Variants of an antibody Fv against a VapC family toxin

The starting design was an antibody Fv seated across a helix and the neighbouring loops of a type II toxin-antitoxin system VapC family toxin from the Rhizobium/Agrobacterium group. All structures and binding outcomes here were computed from models, not measured.

Target: MTLVIDASITASWLLPDEQSAGGQAWFTKTLRQGAAVPAIWQYEVRNILRICEKRGRLGPVGIVKALETLASLPIVTASMEGWDHIMWLSARHTLTIYDAAYLELALRVDGQLATFDRALAAAAQANGVLACV

Starting design: VH: QITLKESGPTLVKPTQTLTLTCSFSGFSLSERGTILGWIRQPPGKALEWLALILSTDTKAHTTSLKTRLTISKDTSKNQVVLTMTNMDPVDTATYYCARDIGTLNPFVLGFDIWGQGTTVTVSS VL: ELVLTQPPSVSAAPGQKVTISCSGSSSDVEFLGISWYQQLPGTAPKLLIYDNDERPSGIPDRFSGSKSGTSATLGITGLQTGDEADYYCGTFDERLDDFVFGGGTELTVL

Backbone model:
């Protein structure tokens, strides 16, 4: 079953002060079976790193190490499709377009969505696609 | 098999510039996630990290010596070069080249492959 | 600036267990990976532990690592005379892009 991960899960792998047992479990699962992400994920994770750098939470070497980790993980970026369905999920579940893109992907690939975002998790549960470790 | 070997002068005079070369085999510095560093150890004293360089050419230097240190790489020759200006007798040490273990955990840096070291004496 | 503090020396008899502490000067150490190195007399350092508790291939399981808060511990069980060496902890501070070693601990096997 295809695993879809979001930026909140990914940030727990890349930021020292966001580590958790739950995040580590998703890291291990992603390493073993891979994961899929929408194209927005690429921008979201890099923006998180840039913000952390500006706030003094990472230096340039730390940024490169985080990006090398991302590049080494078996994560596949899916094309952005189903814009009508994304808009509908966003309205129905009161999600940002960014969050709705993750939910749409999980539904489109008959997958499971992992997230620490409570609103997105609730929407995934309501659609029967919330991932459990 | 991965190997690292330091080379350079064993004796330099005060104020001279030291140039050390780390020659390696069994991997390429163009490989993603590769990190090489330099560490020194004065006789009878603790290890002191000096600098490191990533495959992306990103660099870091110990703050206390940053203005005296330059680290560079030549990927085609499998070499990393450390230059340290204005040498002083207190810089007498064994100089090591080392490679990071290269785990997927971005919070980890641990030097698992070391050269044998080269002893540099700074004396008139 | 991050400082790692180790006791200057420890000693124990063959066959015993010994622990070597490494205390960080900053709460950031709680989130950083600690590495441990053995340096036998006249040799280059050897990595014993990385990421707090992981052993590289070839390191026997009588060497162990742990971390709690800002303090890390190297444990050596079944102490052998060949374990007589200097031991260093180290970590990379990703905020400062700075690697630091502890001051080292001389282990004597009596």
């Amino acid at each position: 079953m295809t695993l879809v991960i979001d930026a909140s899960i990914t940030a727990s792998w890349l930021l020292p002060d966001e580590q958790s047992a739950g995040g580590q479990a998703w890291f291990t699962k992603t390493l073993r079976q891979g994961a899929a992400v929408p194209a927005i994920w690429q921008y979201e994770v890099r923006n998180i790193l840039r913000i952390c750098e500006k706030r003094g939470r990472l230096g340039p070497v730390g940024i490169v190490k985080a990006l090398e980790t991302l590049a080494s993980l078996p994560i596949v970026t899916a094309s952005m499709e189903g814009w009508d369905h994304i808009m509908w999920l966003s309205a129905r579940h009161t999600l940002t377009i960014y969050d709705a893109a993750y939910l749409e992907l999980a539904l489109r690939v008959d997958g499971q969505l992992a997230t620490f975002d409570r609103a997105l998790a609730a929407a995934a549960q309501a659609n029967g696609v919330l991932a459990c470790v | 098999q991965i190997t690292l070997k330091e080379s350079g002068p064993t004796l330099v005079k005060p104020t001279q510039t030291l140039t050390l070369t780390c020659s390696f085999s069994g991997f390429s510095l163009s490989e993603r996630g590769t990190i090489l560093g330099w560490i020194r150890q004065p006789p009878g004293k603790a290890l002191e990290w000096l600098a490191l360089i990533l495959s992306t050419d990103t660099k870091a230097h110990t703050t206390s010596l940053k203005t005296r240190l330059t680290i560079s790489k030549d990927t085609s020759k499998n070499q990393v070069v450390l230059t340290m200006t204005n040498m002083d007798p207190v810089d007498t040490a064994t100089y090591y080249c080392a490679r990071d273990i290269g785990t997927l955990n971005p919070f980890v840096l641990g030097f698992d492959i070391w050269g044998q070291g080269t002893t540099v004496t700074v004396s008139s | 600036e991050l400082v790692l503090t180790q006791p200057p020396s420890v000693s124990a008899a063959p066959g015993q267990k010994v622990t070597i502490s490494c205390s960080g000067s900053s709460s950031d150490v709680e989130f950083l990976g600690i590495s441990w190195y053995q340096q036998l007399p006249g040799t280059a350092p050897k990595l014993l532990i990385y990421d707090n508790d992981e052993r590289p291939s070839g390191i026997p399981d009588r060497f162990s690592g742990s971390k709690s808060g800002t303090s890390a511990t190297l444990g050596i069980t079944g102490l052998q005379t060949g374990d007589e060496a200097d031991y260093y902890c180290g970590t990379f501070d990703e905020r400062l892009d700075d690697f630091v070693f502890g001051g080292g601990t001389e282990l004597t096997v009596l």

Numbering runs sequentially along each chain; binder residues are marked VH or VL, and all others are the target's. VH L54, VH T56 and VH T58 covered the patch around V61 and V64, while VH R32 paired with E68 further along the helix. The third VH loop reached from K65 and T69 across to the stretch from W13 to Q19. VL lay against P16, D17 and the turn around G59. Each step modified the template, meaning the best design so far.

The first step swapped F to N at position 107 of VH, where the ring had lain against W13, L14, L15, P16 and Q19. This was predicted to boost binding, and the variant became the template. The asparagine packed only against P16, while VH P106 gained A66. Perhaps the smaller residue let the loop settle closer to the helix, though the contacts alone do not explain the gain.

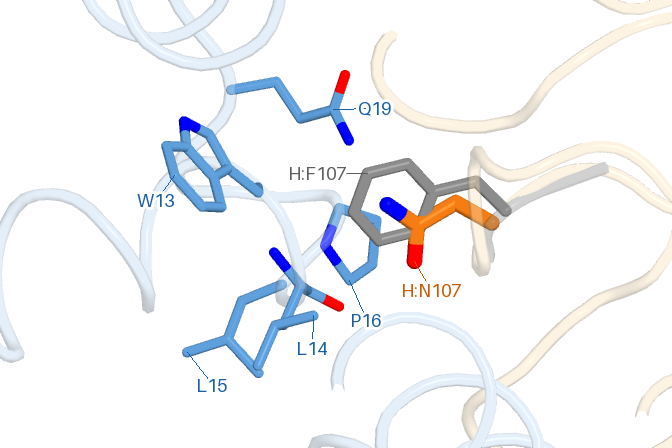
F to N at VH position 107, with the old side chain in gray, the new in orange, and target residues W13, L14, L15, P16 and Q19 in blue. Dashes in these pictures mark polar contacts in a single prediction; only those that persist from model to model count as bonds in the text.

Next came E to F at position 94 of VL. The glutamate had touched L58 and shared a main-chain hydrogen bond with G59. The swap was predicted to stabilize the complex and was kept. The hydrogen bond survived, the ring met G62 and K65, and VH D100 formed a salt bridge with K65, although VH L52 eased off V61 and VL F31 off P16. An aromatic ring probably suited the open surface beside the glycine and the lysine's hydrocarbon stem.

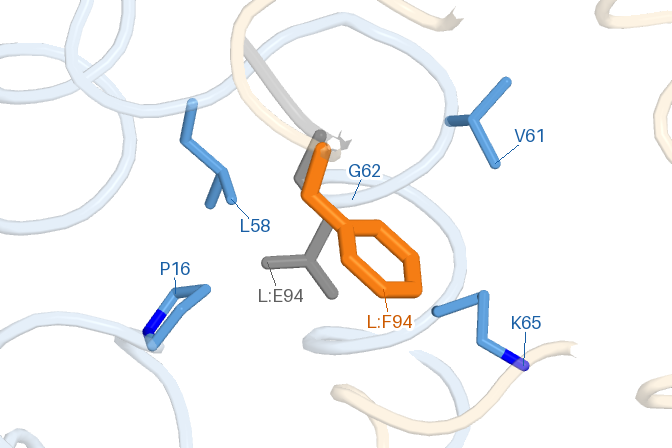
E to F at VL position 94, with target residues P16, L58, V61, G62 and K65.

Three VH swaps followed together: R to G at position 32, S to R at position 55 and P to L at position 106. The arginine had rested on E68, the serine had grazed it, and the proline had nestled among L14, K65, A66 and T69. The set was predicted to diminish binding sharply and was dropped. VH R55 made a salt bridge with E68, but VH G32 hardly reached that residue and VH L106 lost K65. Losing the proline's rigidity may have unsettled the loop, though no swap was isolated.

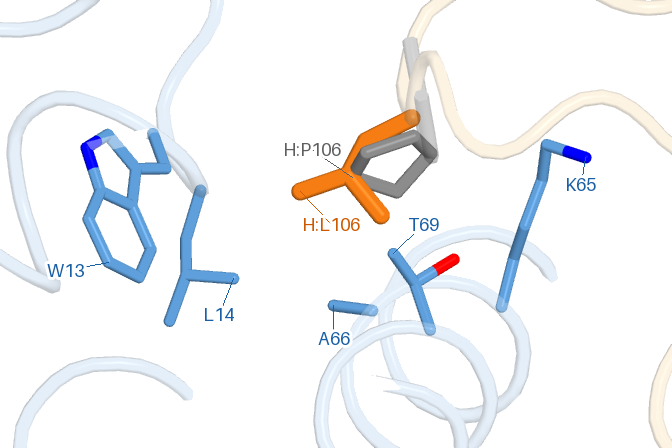
P to L at VH position 106, with target residues W13, L14, K65, A66 and T69.

The fourth step swapped D to W at position 100 of VH, the salt-bridge partner of K65. It was predicted to destabilize the complex, so the aspartate stayed. Tryptophan only brushed K65; VH I35 lost its contact there and VH P106 lost A66, although VL F31 regained P16. The bulky neutral ring gave up the charge pair and probably displaced its neighbours.

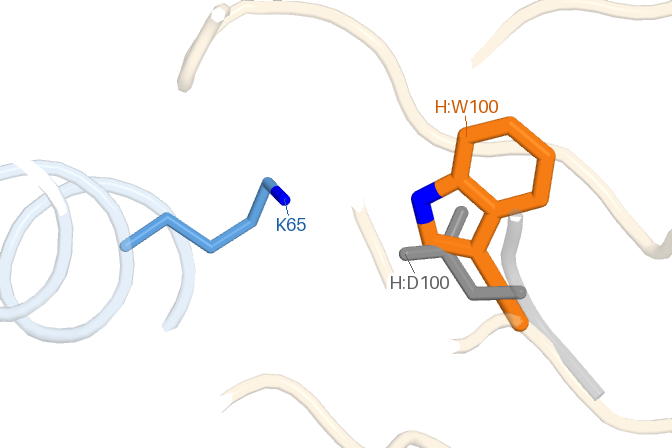
D to W at VH position 100, with target residue K65.

The fifth step combined G to A at position 110 of VH with D to Y at position 28 and G to S at position 33 of VL. None of the old residues had touched the target consistently. Together the swaps were predicted to boost binding, and all entered the template. VL Y28 skimmed P16, D17 and R57, the other two still made no lasting contact, and VL F31 recovered P16 and a backbone hydrogen bond to Q19. Replacing glycines may have steadied the loops, or removing an acid near D17 may have helped; the credit cannot be divided.

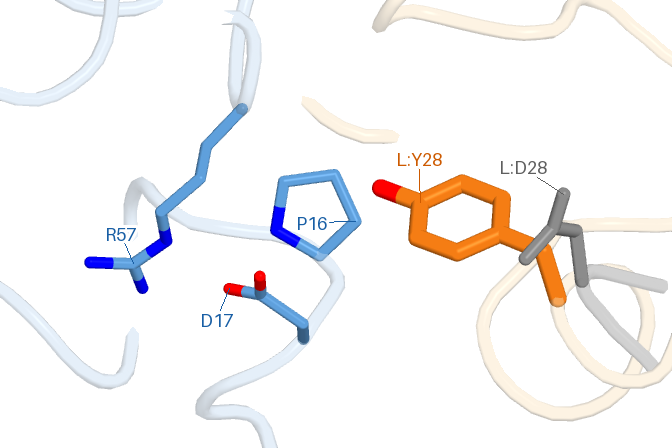
D to Y at VL position 28, with target residues P16, D17 and R57.

Then G to T at position 33 of VH accompanied F to T at position 94 and D to Q at position 97 of VL. The glycine had grazed E68, the phenylalanine had covered P16, G62 and K65, and the aspartate had touched G59 and V61, hydrogen-bonding to the V61 backbone. Predicted to diminish binding, the combination was set aside. VH T33 hydrogen-bonded to E68 and VL Q97 kept the V61 bond, but VL T94 lost G62 and K65. The bonds from VH N107 to the W13 backbone and from VL F31 to Q19 also went. The missing ring is one plausible cause.

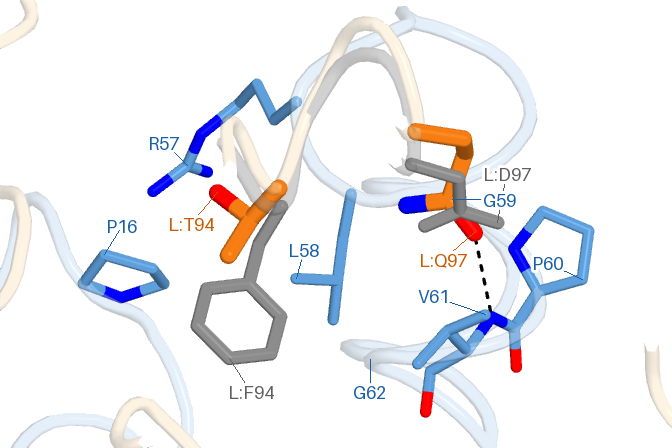
F to T at VL position 94 and D to Q at VL position 97, with target residues P16 and R57 through G62.

The seventh step made L to R at position 104 of VH, with R to K at position 95 and D to S at position 97 of VL. The leucine had contacted L31 and T69, the arginine R57, and the aspartate G59 and V61. These swaps were predicted to destabilize the complex and were not kept. Most contacts persisted, though VL S97 no longer met G59. So small a difference explains little, but a charge beside nonpolar L31 may have been costly.

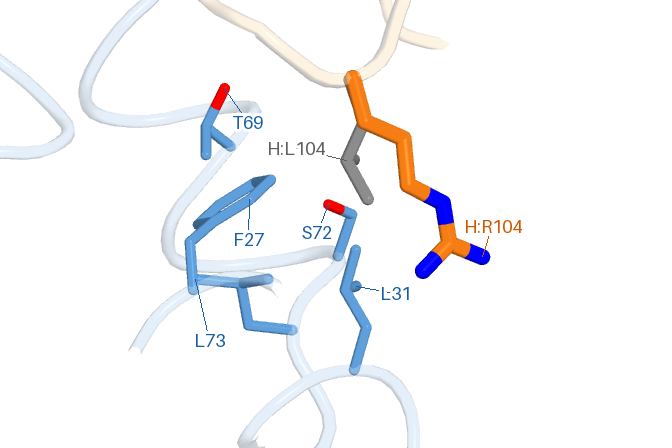
L to R at VH position 104, with target residues F27, L31, T69, S72 and L73.

Another VH set comprised R to G at position 32, L to V at position 52 and N to F at position 105. The arginine had leaned on E68, while the leucine had just reached V61 and the asparagine had brushed W13 and T69. The prediction was diminished binding, and the template stood. VH F105 packed against W13, Q19 and F27, but the two shortened residues drew away from their partners, VL F31 lost its Q19 bond and VL F94 lost P16. The new packing apparently failed to offset the losses.

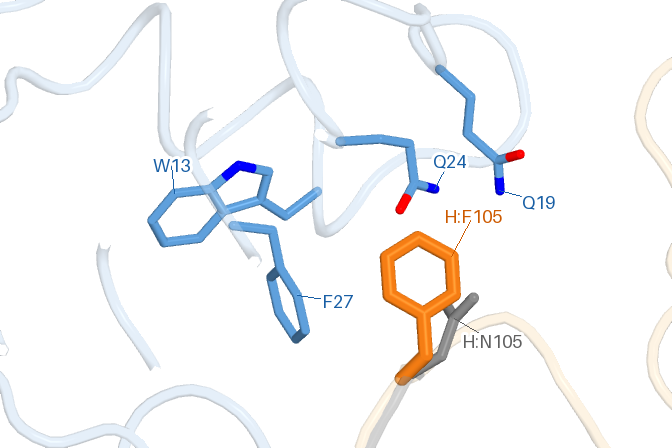
N to F at VH position 105, with target residues W13, Q19, Q24 and F27.

L to W at position 54 of VH, tried alone, replaced a side chain sitting on V61 and V64. It was predicted to destabilize the complex, and leucine was retained. The indole left V61 to lie along V64, K65 and E68, and VH T56 lost V64, although VH R32 regained its salt bridge. This patch seemed to suit a compact aliphatic residue better.

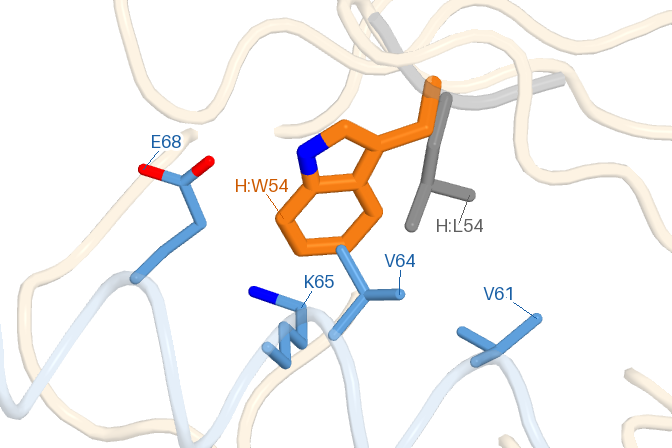
L to W at VH position 54, with target residues V61, V64, K65 and E68.

The tenth step reversed a charge resting on E68, with R to E at position 32 of VH. Predicted binding was essentially unchanged, and the template stayed. The glutamate still packed against E68 despite their like charges, suggesting that charge pairing mattered little here.

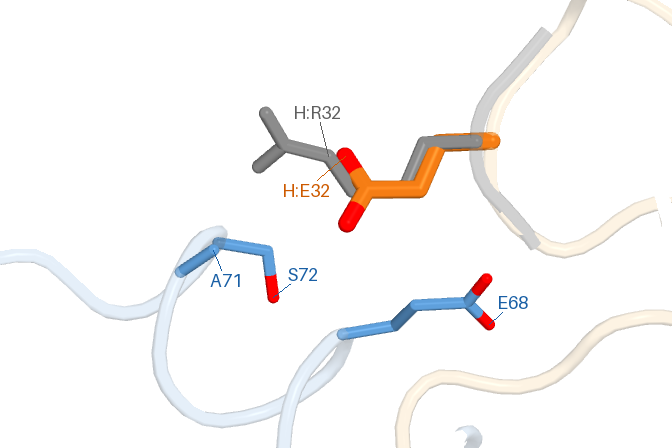
R to E at VH position 32, with target residues E68, A71 and S72.

Next, L to A at position 52 and T to S at position 56 of VH joined F to Y at position 94 of VL. The leucine had grazed V61, the threonine had touched V64, and the ring had covered P16, G62 and K65. The complex was predicted to be about as stable as before, and nothing was carried forward. Both smaller VH residues made less contact, while VL Y94 kept the ring's partners and added L58. Either aromatic appeared acceptable, though opposing effects could have cancelled.

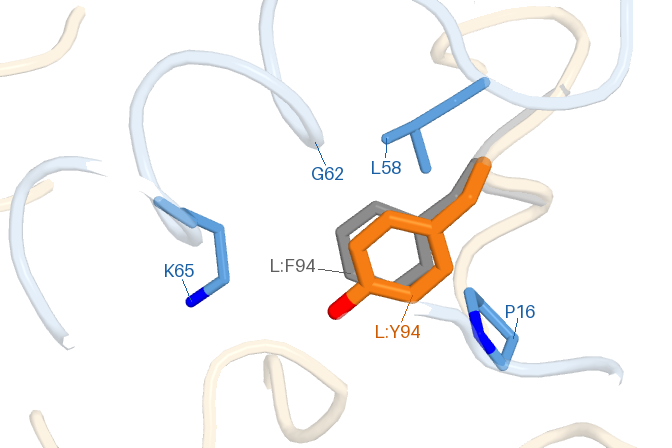
F to Y at VL position 94, with target residues P16, L58, G62 and K65.

The twelfth step was D to N at position 97 of VL, beside G59 and V61. It left predicted binding about level, so the aspartate remained. Asparagine traded G59 for P60 and preserved the hydrogen bond to the V61 backbone, which apparently needed no negative charge.

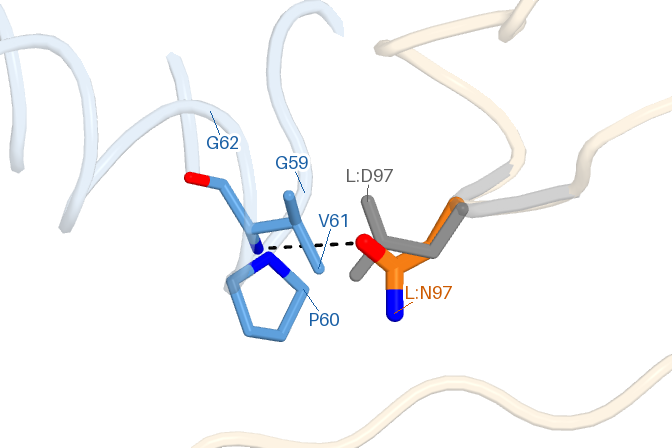
D to N at VL position 97, with target residues G59, P60, V61 and G62.

In VH, G to A at position 33, L to A at position 104 and P to V at position 106 then came together. The glycine had skimmed E68, the leucine side chain had met L31, and the proline had contacted L14, K65, A66 and T69. This was predicted to destabilize the complex greatly and was discarded. VH A33 packed against E68, but VH A104 lost L31, and VH V106 exchanged K65 and A66 for P16. Hydrogen bonds to W13 and Q19 disappeared too. As in the third step, a large loss accompanied replacement of the proline, suggesting, without proving, that it organized the loop.

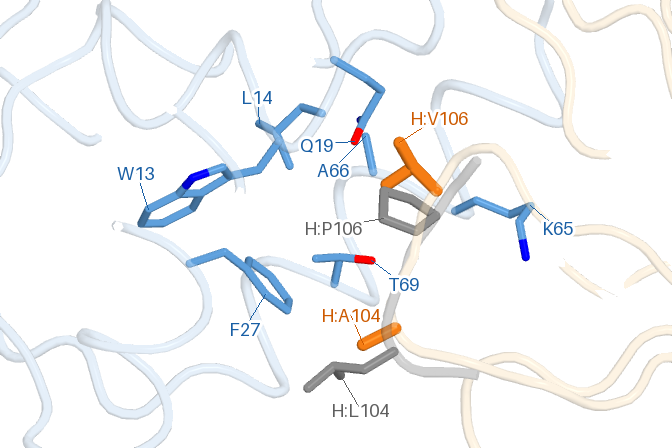
P to V at VH position 106 and L to A at VH position 104, with target residues W13, L14, Q19, F27, K65, A66 and T69.

F to E at position 31 of VL replaced a residue that had lain on P16 and D17 and bonded through its backbone to Q19. Predicted binding held steady, and the swap was not adopted. The glutamate lost P16 but kept the Q19 bond and stayed against the like-charged D17. The backbone may have mattered more here than the side chain.

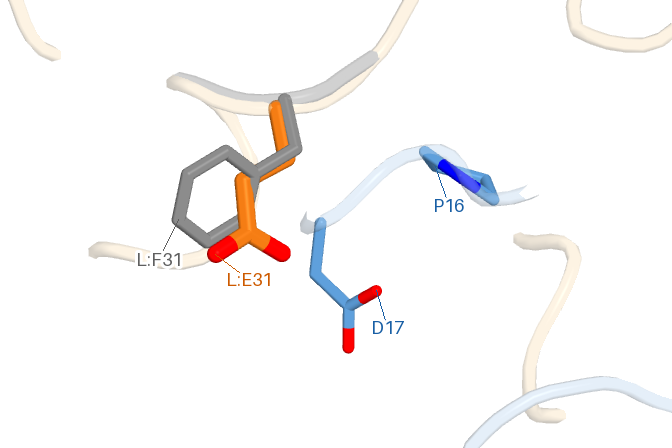
F to E at VL position 31, with target residues P16 and D17.

The best design overall was the template from the fifth step, predicted to bind far better than the start. It carried VH N107, VH A110, VL Y28, VL S33 and VL F94.

Final design: VH: QITLKESGPTLVKPTQTLTLTCSFSGFSLSERGTILGWIRQPPGKALEWLALILSTDTKAHTTSLKTRLTISKDTSKNQVVLTMTNMDPVDTATYYCARDIGTLNPNVLAFDIWGQGTTVTVSS VL: ELVLTQPPSVSAAPGQKVTISCSGSSSYVEFLSISWYQQLPGTAPKLLIYDNDERPSGIPDRFSGSKSGTSATLGITGLQTGDEADYYCGTFDFRLDDFVFGGGTELTVL

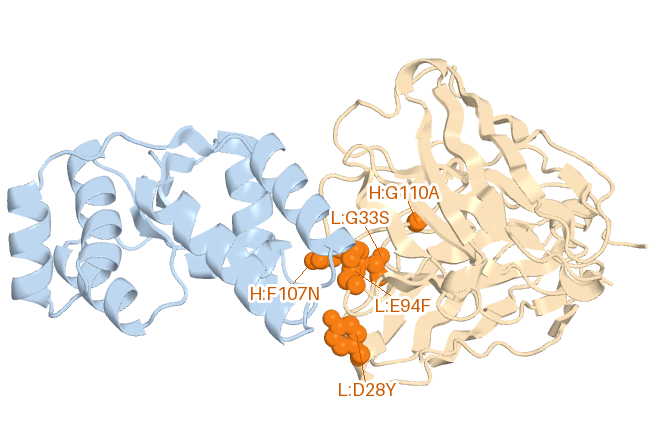
The whole final complex, with the target in pale blue, the binder in pale orange and the side chains that differ from the start as orange spheres.

The predictions favored a binder that surrounded K65 with an acid at VH 100, an aromatic ring at VL 94 and, on the evidence of grouped swaps, proline at VH 106. They preferred leucine at VH 54 over V61 and V64, a small polar residue at VH 107 beside P16, and probably leucine at VH 104 against L31. Aspartate or asparagine at VL 97 could hold the V61 backbone, while charge mattered little at VH 32 and VL 31. The changes to avoid were large rings at VH 54, VH 100 and VH 107 and, with the heaviest predicted cost, combinations that removed VH P106.